# Mutating a nanobody against Killer protein

The surface this nanobody covers on Killer protein, from Alphaproteobacteria, is built mostly from helices and their adjoining loops. One stretch displays a phenylalanine beside a valine. Another mixes leucine and alanine with aspartate, histidine and asparagine, and further charged residues lie beyond it.

Target sequence: MASFRHKGLQELFVSGRSGKIGSTYQRPAILILDHLNAAIDLADLRNVRKFHTLKGREAGRYSMWVSGNYRITFGWRDGRAVDVDFEDYH

Starting nanobody: QVQLQESGGGLVQPGGSLRLSCAASGFTFSDAYFYWVRQAPEKGLEWVSTIDSDEGSTYYKESVKGRFTVSRDNAKNTLYLQMNSLKPEDAAQYYCATSAFDEDGIRKTYRGQGTQVTVSS

This is the structural model for those sequences.
Amino acid sequence: MASFRHKGLQELFVSGRSGKIGSTYQRPAILILDHLNAAIDLADLRNVRKFHTLKGREAGRYSMWVSGNYRITFGWRDGRAVDVDFEDYH
Amino acid sequence: QVQLQESGGGLVQPGGSLRLSCAASGFTFSDAYFYWVRQAPEKGLEWVSTIDSDEGSTYYKESVKGRFTVSRDNAKNTLYLQMNSLKPEDAAQYYCATSAFDEDGIRKTYRGQGTQVTVSS
Repeated sequence: MASFRHKGLQELFVSGRSGKIGSTYQRPAILILDHLNAAIDLADLRNVRKFHTLKGREAGRYSMWVSGNYRITFGWRDGRAVDVDFEDYH
Repeated sequence: QVQLQESGGGLVQPGGSLRLSCAASGFTFSDAYFYWVRQAPEKGLEWVSTIDSDEGSTYYKESVKGRFTVSRDNAKNTLYLQMNSLKPEDAAQYYCATSAFDEDGIRKTYRGQGTQVTVSS
């Protein structure tokens, strides 16, 4: 894991909790972050939490479903997830 | 101290089976996320399989899917990788890994020393 856009995800990854992430999303978010941290190639993520590529203004970024309308989005550079963010996607 | 210790590697013929173990200590095992990686000579690390903390969500690299099974025994603090139908391309040093808290309460990734799997042609 190289970088975060969302401070709540960074806190969650580092300390296991964050007041900036709703309680119902923290466990699935941690699991996604662990997958991102474990992955060595982008292909390692293809079957995880509805992994897919984003289009338009987000081209070159990827998405995984957290729960409800929430997603974790990220880029991929030098074998690591970068600019990891937590987004409402309705 | 967080410790991971792999065992169960060895020499096997193509088509054979091995079961790797990863003994864990120094952290709460039952809610931990575990994965296996491997490294063959002249190659980088390769992700093999993951088992998450929610009892049974498992993930596999395409080339091992259907042949390898990852599992955990929370009572024994032990992670397993059952490897069936082994192929020469599976020969590698195998490592288990997890994320756990260090002495300062910082969540870090830990990896064991590895166990060697050799598949003779």

All structures and binding effects described here are computed predictions, not measurements. Each step makes a mutation in the reference, the best design so far, which at first is the starting nanobody.

## 1. Ser57→Tyr

Binder Ser57, in the CDR2 loop, has no stable contact with the target. With Ser57→Tyr, the binder is expected to bind far less tightly.

Tyrosine finds no steady partner either, but the nanobody shifts, and its Tyr33 leaves target His35 and Ala38 for Leu31. The local contacts do not explain the move.

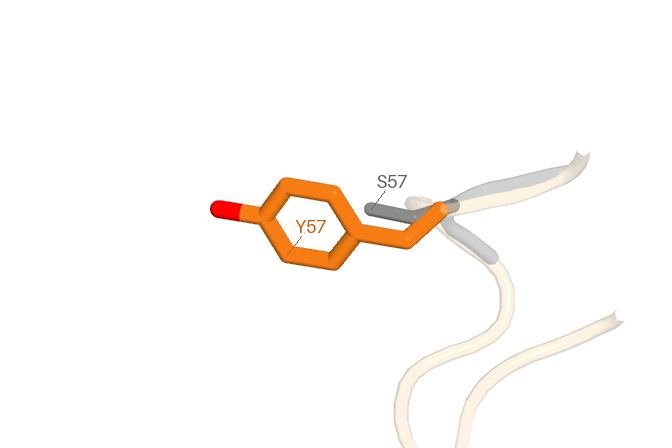
Ser57→Tyr, with the old binder laid onto the new pose, the old side chain gray and the new one orange; target residues, otherwise blue, are too distant to draw. Throughout, dashed lines are the polar contacts of just the one model drawn; the text follows the consensus of the predictions, so the two can differ.

## 2. Ser53→Asp

Ser53, in CDR2, only grazes target Arg27 and Leu31. Predicted binding by the Ser53→Asp variant trails far behind that of the reference.

The loss comes despite a new salt bridge to Arg27. One possible cost is crowding another negative charge among binder Asp52, Asp54 and Glu55.

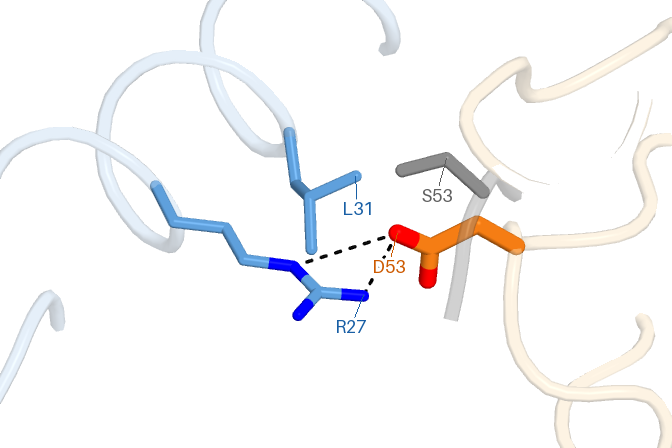
Ser53→Asp beside target Arg27 and Leu31.

## 3. Tyr35→Val

Binder Tyr35, in CDR1, rests against target Ala38. Carrying Tyr35→Val, the binder is predicted to bind less readily.

Valine hardly reaches Ala38, and binder Thr109 loses its hydrogen bond to target Asn37. A partner as small as alanine probably needs a long side chain opposite it.

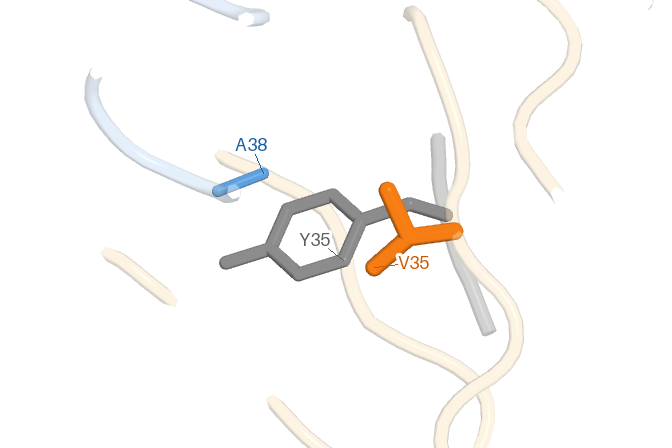
Tyr35→Val opposite target Ala38.

## 4. Arg107→Tyr

Arg107, in CDR3, lies against target Phe13 and Val14, hydrogen-bonds to the backbone of both, and forms a salt bridge with Asp34. With Arg107→Tyr, binding is expected to be far weaker.

No reliable bound arrangement emerges, so the new contacts are unknown. Losing the charge pair is a plausible cause.

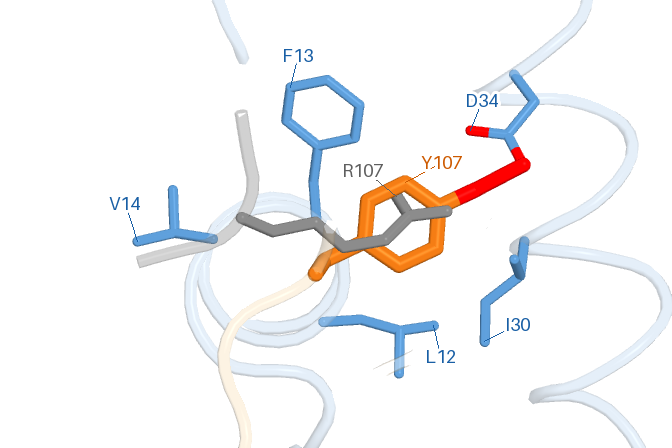
Arg107→Tyr among target Phe13, Val14, Ile30 and Asp34.

## 5. Arg107→Val

The bond from binder Arg107 to target Val14 runs from backbone to backbone. Computed binding by the Arg107→Val variant falls far short of the reference.

The nanobody slides: valine pairs its backbone with target Gly16 instead and touches Ile30, while binder Tyr33 loses target His35. Arginine's side chain may therefore help hold the backbone in register.

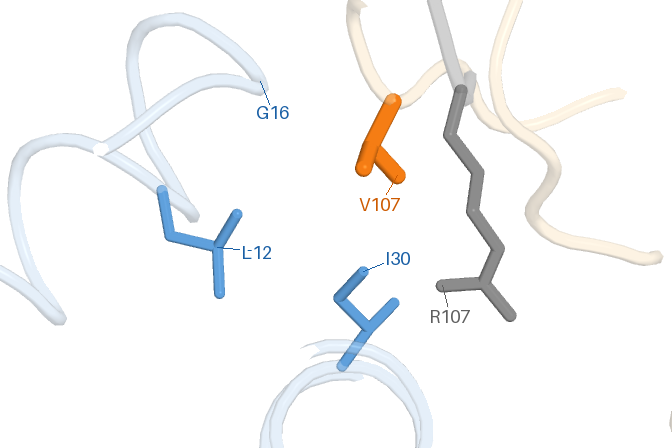
Arg107→Val near target Leu12, Gly16 and Ile30, with the old binder laid onto the new pose.

## 6. Tyr33→Ala

Tyr33, in CDR1, covers target Asp34, His35 and Ala38 and hydrogen-bonds to His35. Once it carries Tyr33→Ala, the binder is predicted to engage the target far less readily.

Alanine just brushes Asp34, and binder Ile106 loses contact with target Val14. A methyl group is probably too small to fill this space.

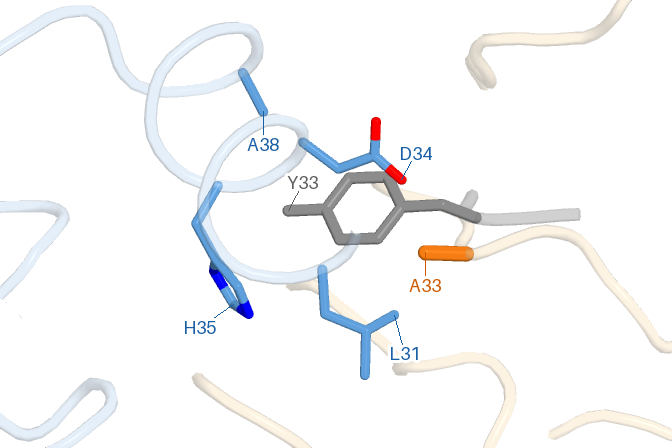
Tyr33→Ala facing target Leu31, Asp34, His35 and Ala38.

## 7. Tyr59→Asn

Tyr59, in CDR2, leans on target His35 and Val48. With Tyr59→Asn, the binder is expected to hold on much less tightly.

Asparagine only skims those residues, and binder Tyr33 parts from target Ala38. The broad ring seems to supply packing that a short amide cannot.

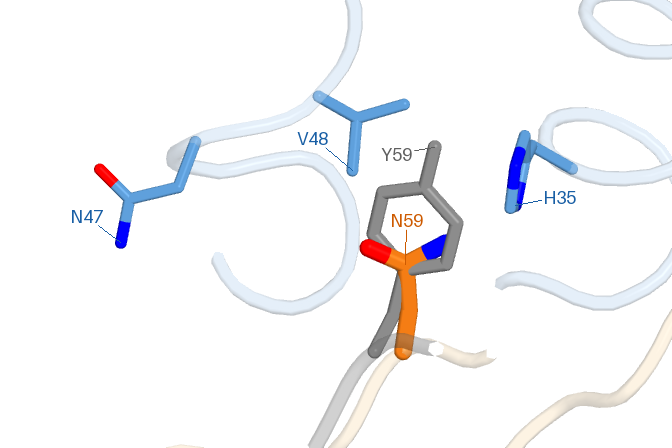
Tyr59→Asn beside target His35, Asn47 and Val48.

## 8. Arg107→Asn

Binder Arg107 makes polar contacts with both the target's Phe13 backbone and Asp34. Modelled binding by the Arg107→Asn variant lags far behind the reference.

The variant cannot be placed on the target with confidence. Asparagine can donate hydrogen bonds, but presumably lacks the reach and charge to link those partners.

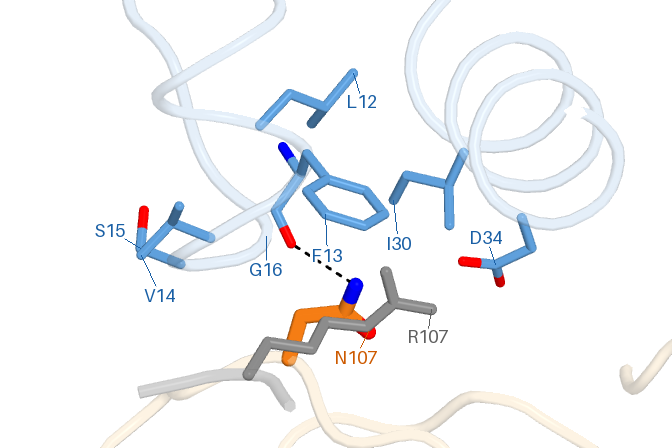
Arg107→Asn near target Leu12 through Gly16, Ile30 and Asp34.

## 9. Arg107→Met

Binder Arg107 also provides packing against target Phe13 and Val14. Bearing Arg107→Met, the binder is predicted to bind much less readily.

Methionine settles on target Gly16 and Ile30 as the nanobody shifts, and binder Tyr33 loses target His35 and Ala38. Length and flexibility alone are apparently not enough.

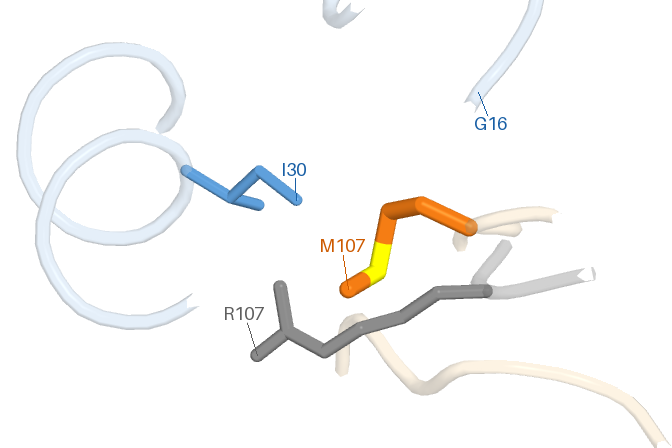
Arg107→Met near target Gly16 and Ile30, with the old binder laid onto the new pose.

## 10. Tyr35→His

Binder Tyr35 has target Ala38 as its packing partner. With Tyr35→His, far weaker binding is expected.

No trustworthy pose is available to explain the loss. Together with the valine result, it suggests that a smaller side chain, even a ring, cannot stand in for tyrosine.

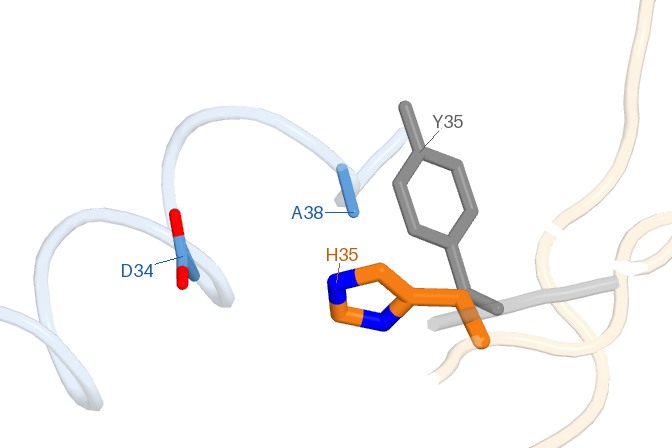
Binder Tyr35→His beside target Asp34 and Ala38.

## 11. Arg107→Trp

Binder Arg107 occupies the space between target Phe13, Val14 and Asp34. Predicted binding by the Arg107→Trp variant is far below that of the reference.

Its position on the target is uncertain. The rigid indole offers plenty of surface, but probably nothing to replace the salt bridge.

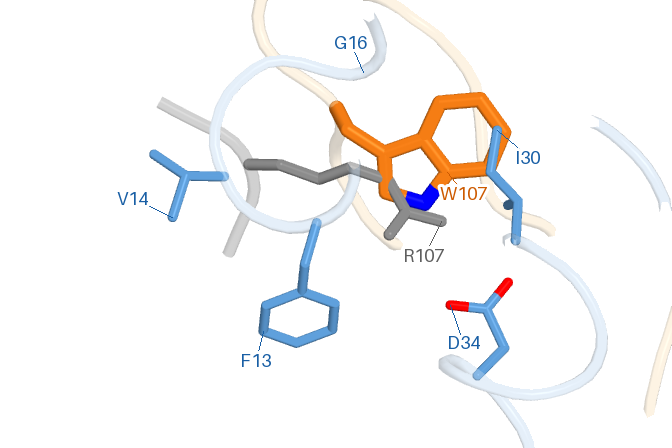
Arg107→Trp among target Phe13, Val14, Gly16, Ile30 and Asp34.

## 12. Arg107→Ser

Binder Arg107 connects two target helices, one bearing Phe13 and the other Asp34. Given Arg107→Ser, the binder is predicted to attach far less readily.

As with valine and methionine, the nanobody moves and the new residue bonds to the backbone of target Gly16. Three different side chains giving similar shifts point to arginine's absence as the likely cause.

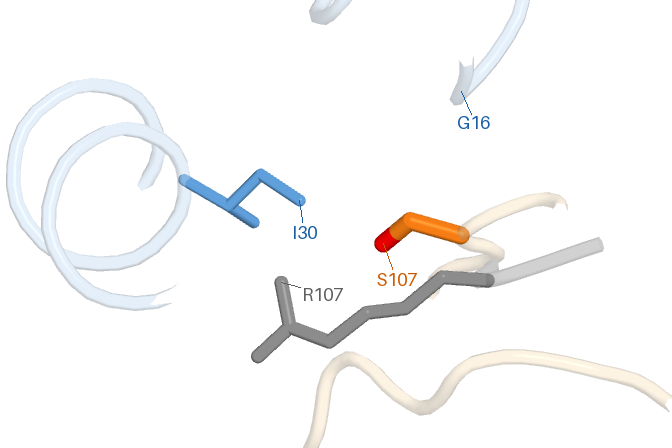
Arg107→Ser near target Gly16 and Ile30, with the old binder laid onto the new pose.

## 13. Tyr33→Leu

Binder Tyr33 sits on target Asp34, His35 and Ala38, with a hydrogen bond to the histidine. With Tyr33→Leu, the binder is expected to bind more tightly, and this variant becomes the reference.

Leucine gives up that bond and Ala38 but fits against target Leu31, Asp34 and His35, while framework Trp47 gains contact with target Ile40. Unlike alanine, it keeps substantial nonpolar bulk, and it may seat more snugly than tyrosine.

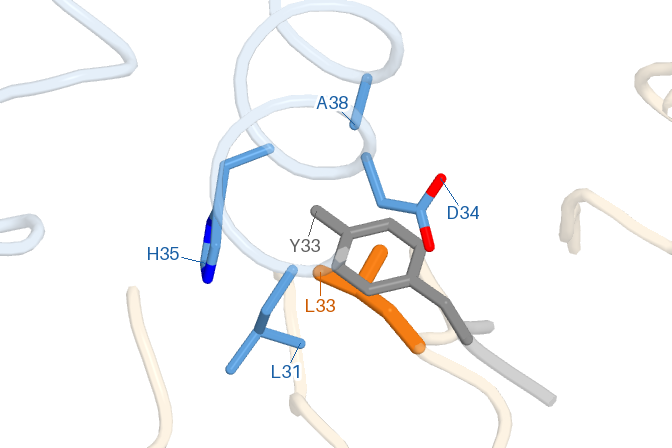
Tyr33→Leu facing target Leu31, Asp34, His35 and Ala38.

## 14. Ser99→Leu

Ser99, in CDR3, makes only glancing contact with target Asp34 and Asn37. Predicted binding by the Ser99→Leu variant surpasses that of the reference, so the mutation is kept alongside Leu33.

Leucine presses against both residues and reaches target Phe13. It probably fills a gap that serine leaves open.

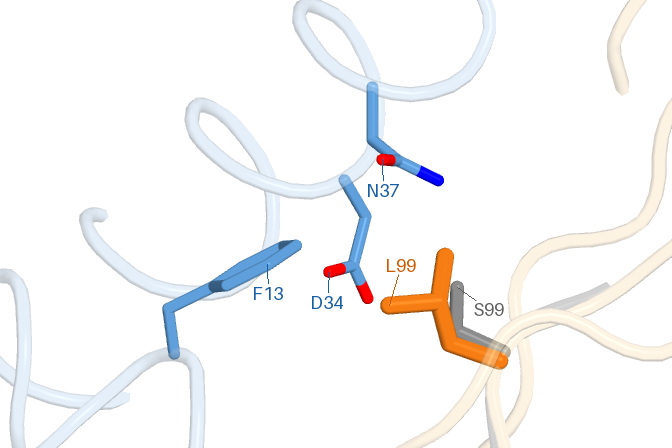
Ser99→Leu among target Phe13, Asp34 and Asn37.

## 15. Leu33→Arg

In the current reference, binder Leu33 contacts target Asp34 and His35. Carrying Leu33→Arg, the binder is predicted to bind far less readily, and leucine stays.

Arginine forms a salt bridge with Asp34 but leaves His35. Other polar contacts appear, yet binder Asp52 loses its hydrogen bond to His35, and binder Asp54 loses target Leu31 and Arg49. Since binder Arg107 already pairs with Asp34, a second positive charge may add too little to offset the disruption.

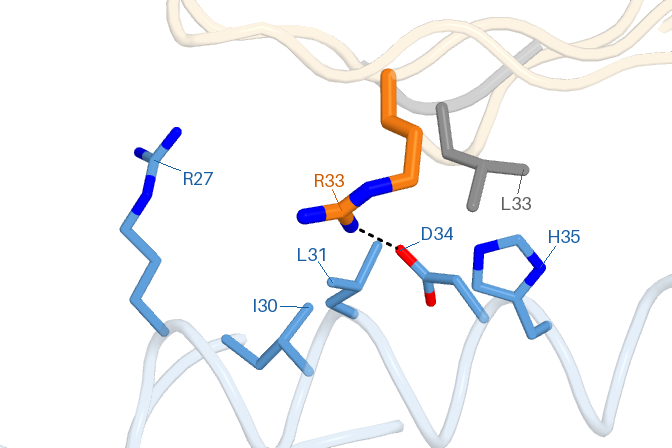
Leu33→Arg near target Arg27, Ile30, Leu31, Asp34 and His35.

## 16. Arg107→Leu

Binder Arg107 now touches target Ser15 in addition to Phe13, Val14 and Asp34. With Arg107→Leu, the binder is expected to bind far less tightly.

No dependable pose results. Even with Leu33 and Leu99 in place, nonpolar bulk seems unable to replace arginine's polar contacts.

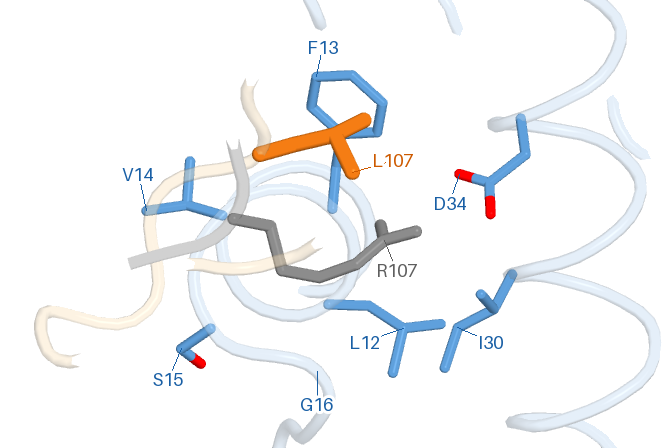
Arg107→Leu near target Phe13, Val14, Ser15 and Asp34, with the variant laid onto the earlier design's pose.

## 17. Arg107→Tyr

This time tyrosine enters a binder containing Leu33 and Leu99, where Arg107 still spans target Phe13, Val14 and Asp34. Computed binding by the Arg107→Tyr variant trails the reference by a wide margin.

Tyrosine touches Phe13 and hydrogen-bonds to Asp34, but the backbone bonds disappear. Binder Leu99, Ile106 and Thr109 also lose target Phe13, Val14 and Asn37, respectively. Arginine appears to organize much of CDR3.

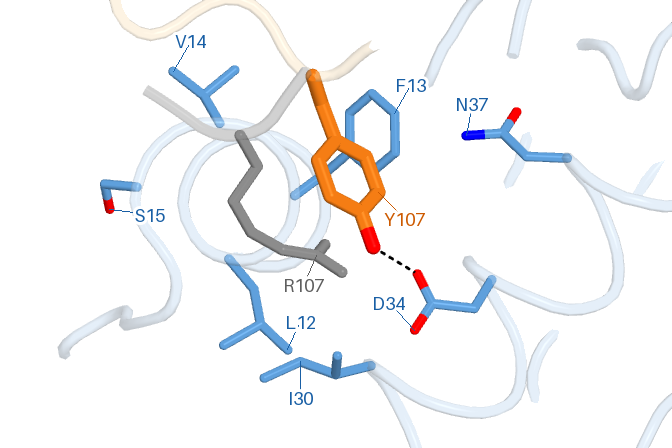
Arg107→Tyr among target Phe13, Val14, Asp34 and Asn37.

## 18. Ser53→Pro

Binder Ser53 lies just within reach of target Arg27 and Leu31. Bearing Ser53→Pro, the binder is predicted to bind more readily, and it becomes the reference.

Proline nestles against Leu31, although binder Asp54 loses that residue and its salt bridge to target Arg49. A nonpolar ring probably suits Leu31 better than serine or aspartate does, and it may also stiffen the loop.

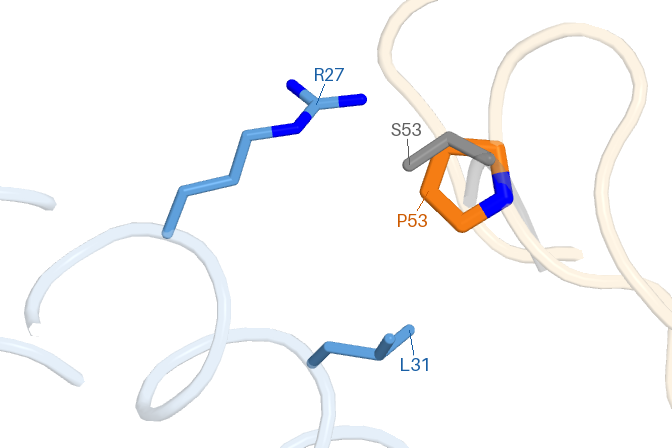
Ser53→Pro beside target Arg27 and Leu31.

## 19. Asp52→Ser

Asp52, in CDR2, touches target Leu31 and hydrogen-bonds to His35. With Asp52→Ser, the binder is expected to bind about as tightly, so the reference keeps aspartate.

Serine scarcely meets either partner, and binder Trp47 loses target Ile40. New contacts from binder Asp54 to target Leu31, and from binder Arg107 to target Ile30, may compensate.

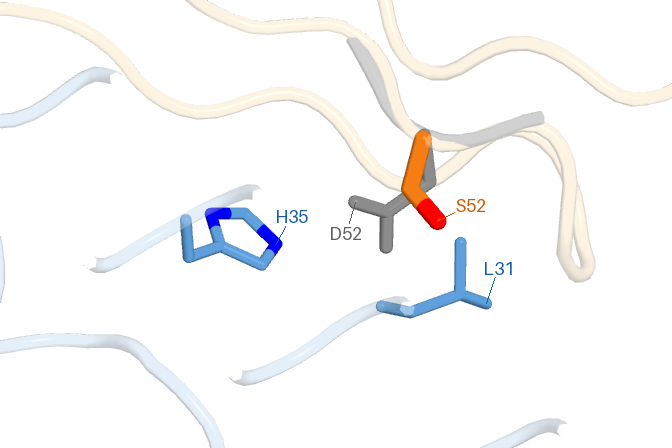
Asp52→Ser beside target Leu31 and His35.

## What this target wants from a binder

The best design is Tyr33→Leu + Ser53→Pro + Ser99→Leu. It has a confidently modelled interface and is predicted to bind far better than the starting nanobody.

Final sequence: QVQLQESGGGLVQPGGSLRLSCAASGFTFSDALFYWVRQAPEKGLEWVSTIDPDEGSTYYKESVKGRFTVSRDNAKNTLYLQMNSLKPEDAAQYYCATLAFDEDGIRKTYRGQGTQVTVSS

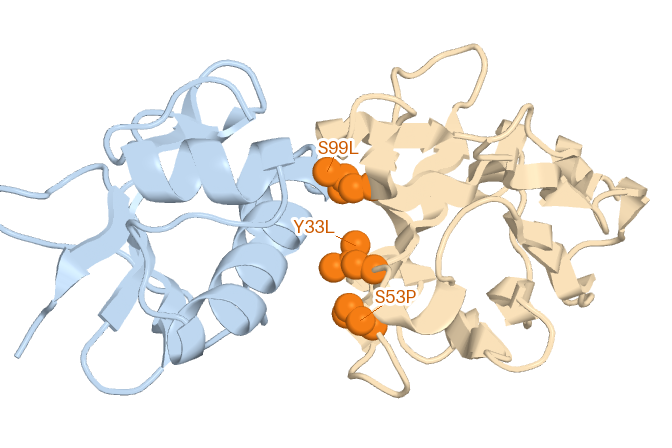
The final complex, with the target pale blue, the binder pale orange and the side chains that differ from the start as orange spheres.

Most consistently, the predictions favor arginine at binder position 107, where it joins the target's Phe13 and Val14 backbone to Asp34. Every replacement tried, whether aromatic, aliphatic or polar, brings a large predicted loss. They also favor tyrosine over the smaller residues tried at position 35, against target Ala38, and at position 59, against target His35 and Val48.

Around those anchors, the predictions favor moderately sized nonpolar side chains: leucine at 33 over target Asp34 and His35, leucine at 99 reaching target Phe13, and proline at 53 on target Leu31. Position 52 accepts either aspartate or serine.

They argue against a tiny side chain at 33, tyrosine at 57, arginine at 33 and aspartate at 53. The last two each gain a salt bridge yet are predicted to bind far worse, so a new charge pair is best judged by its effect on the whole interface.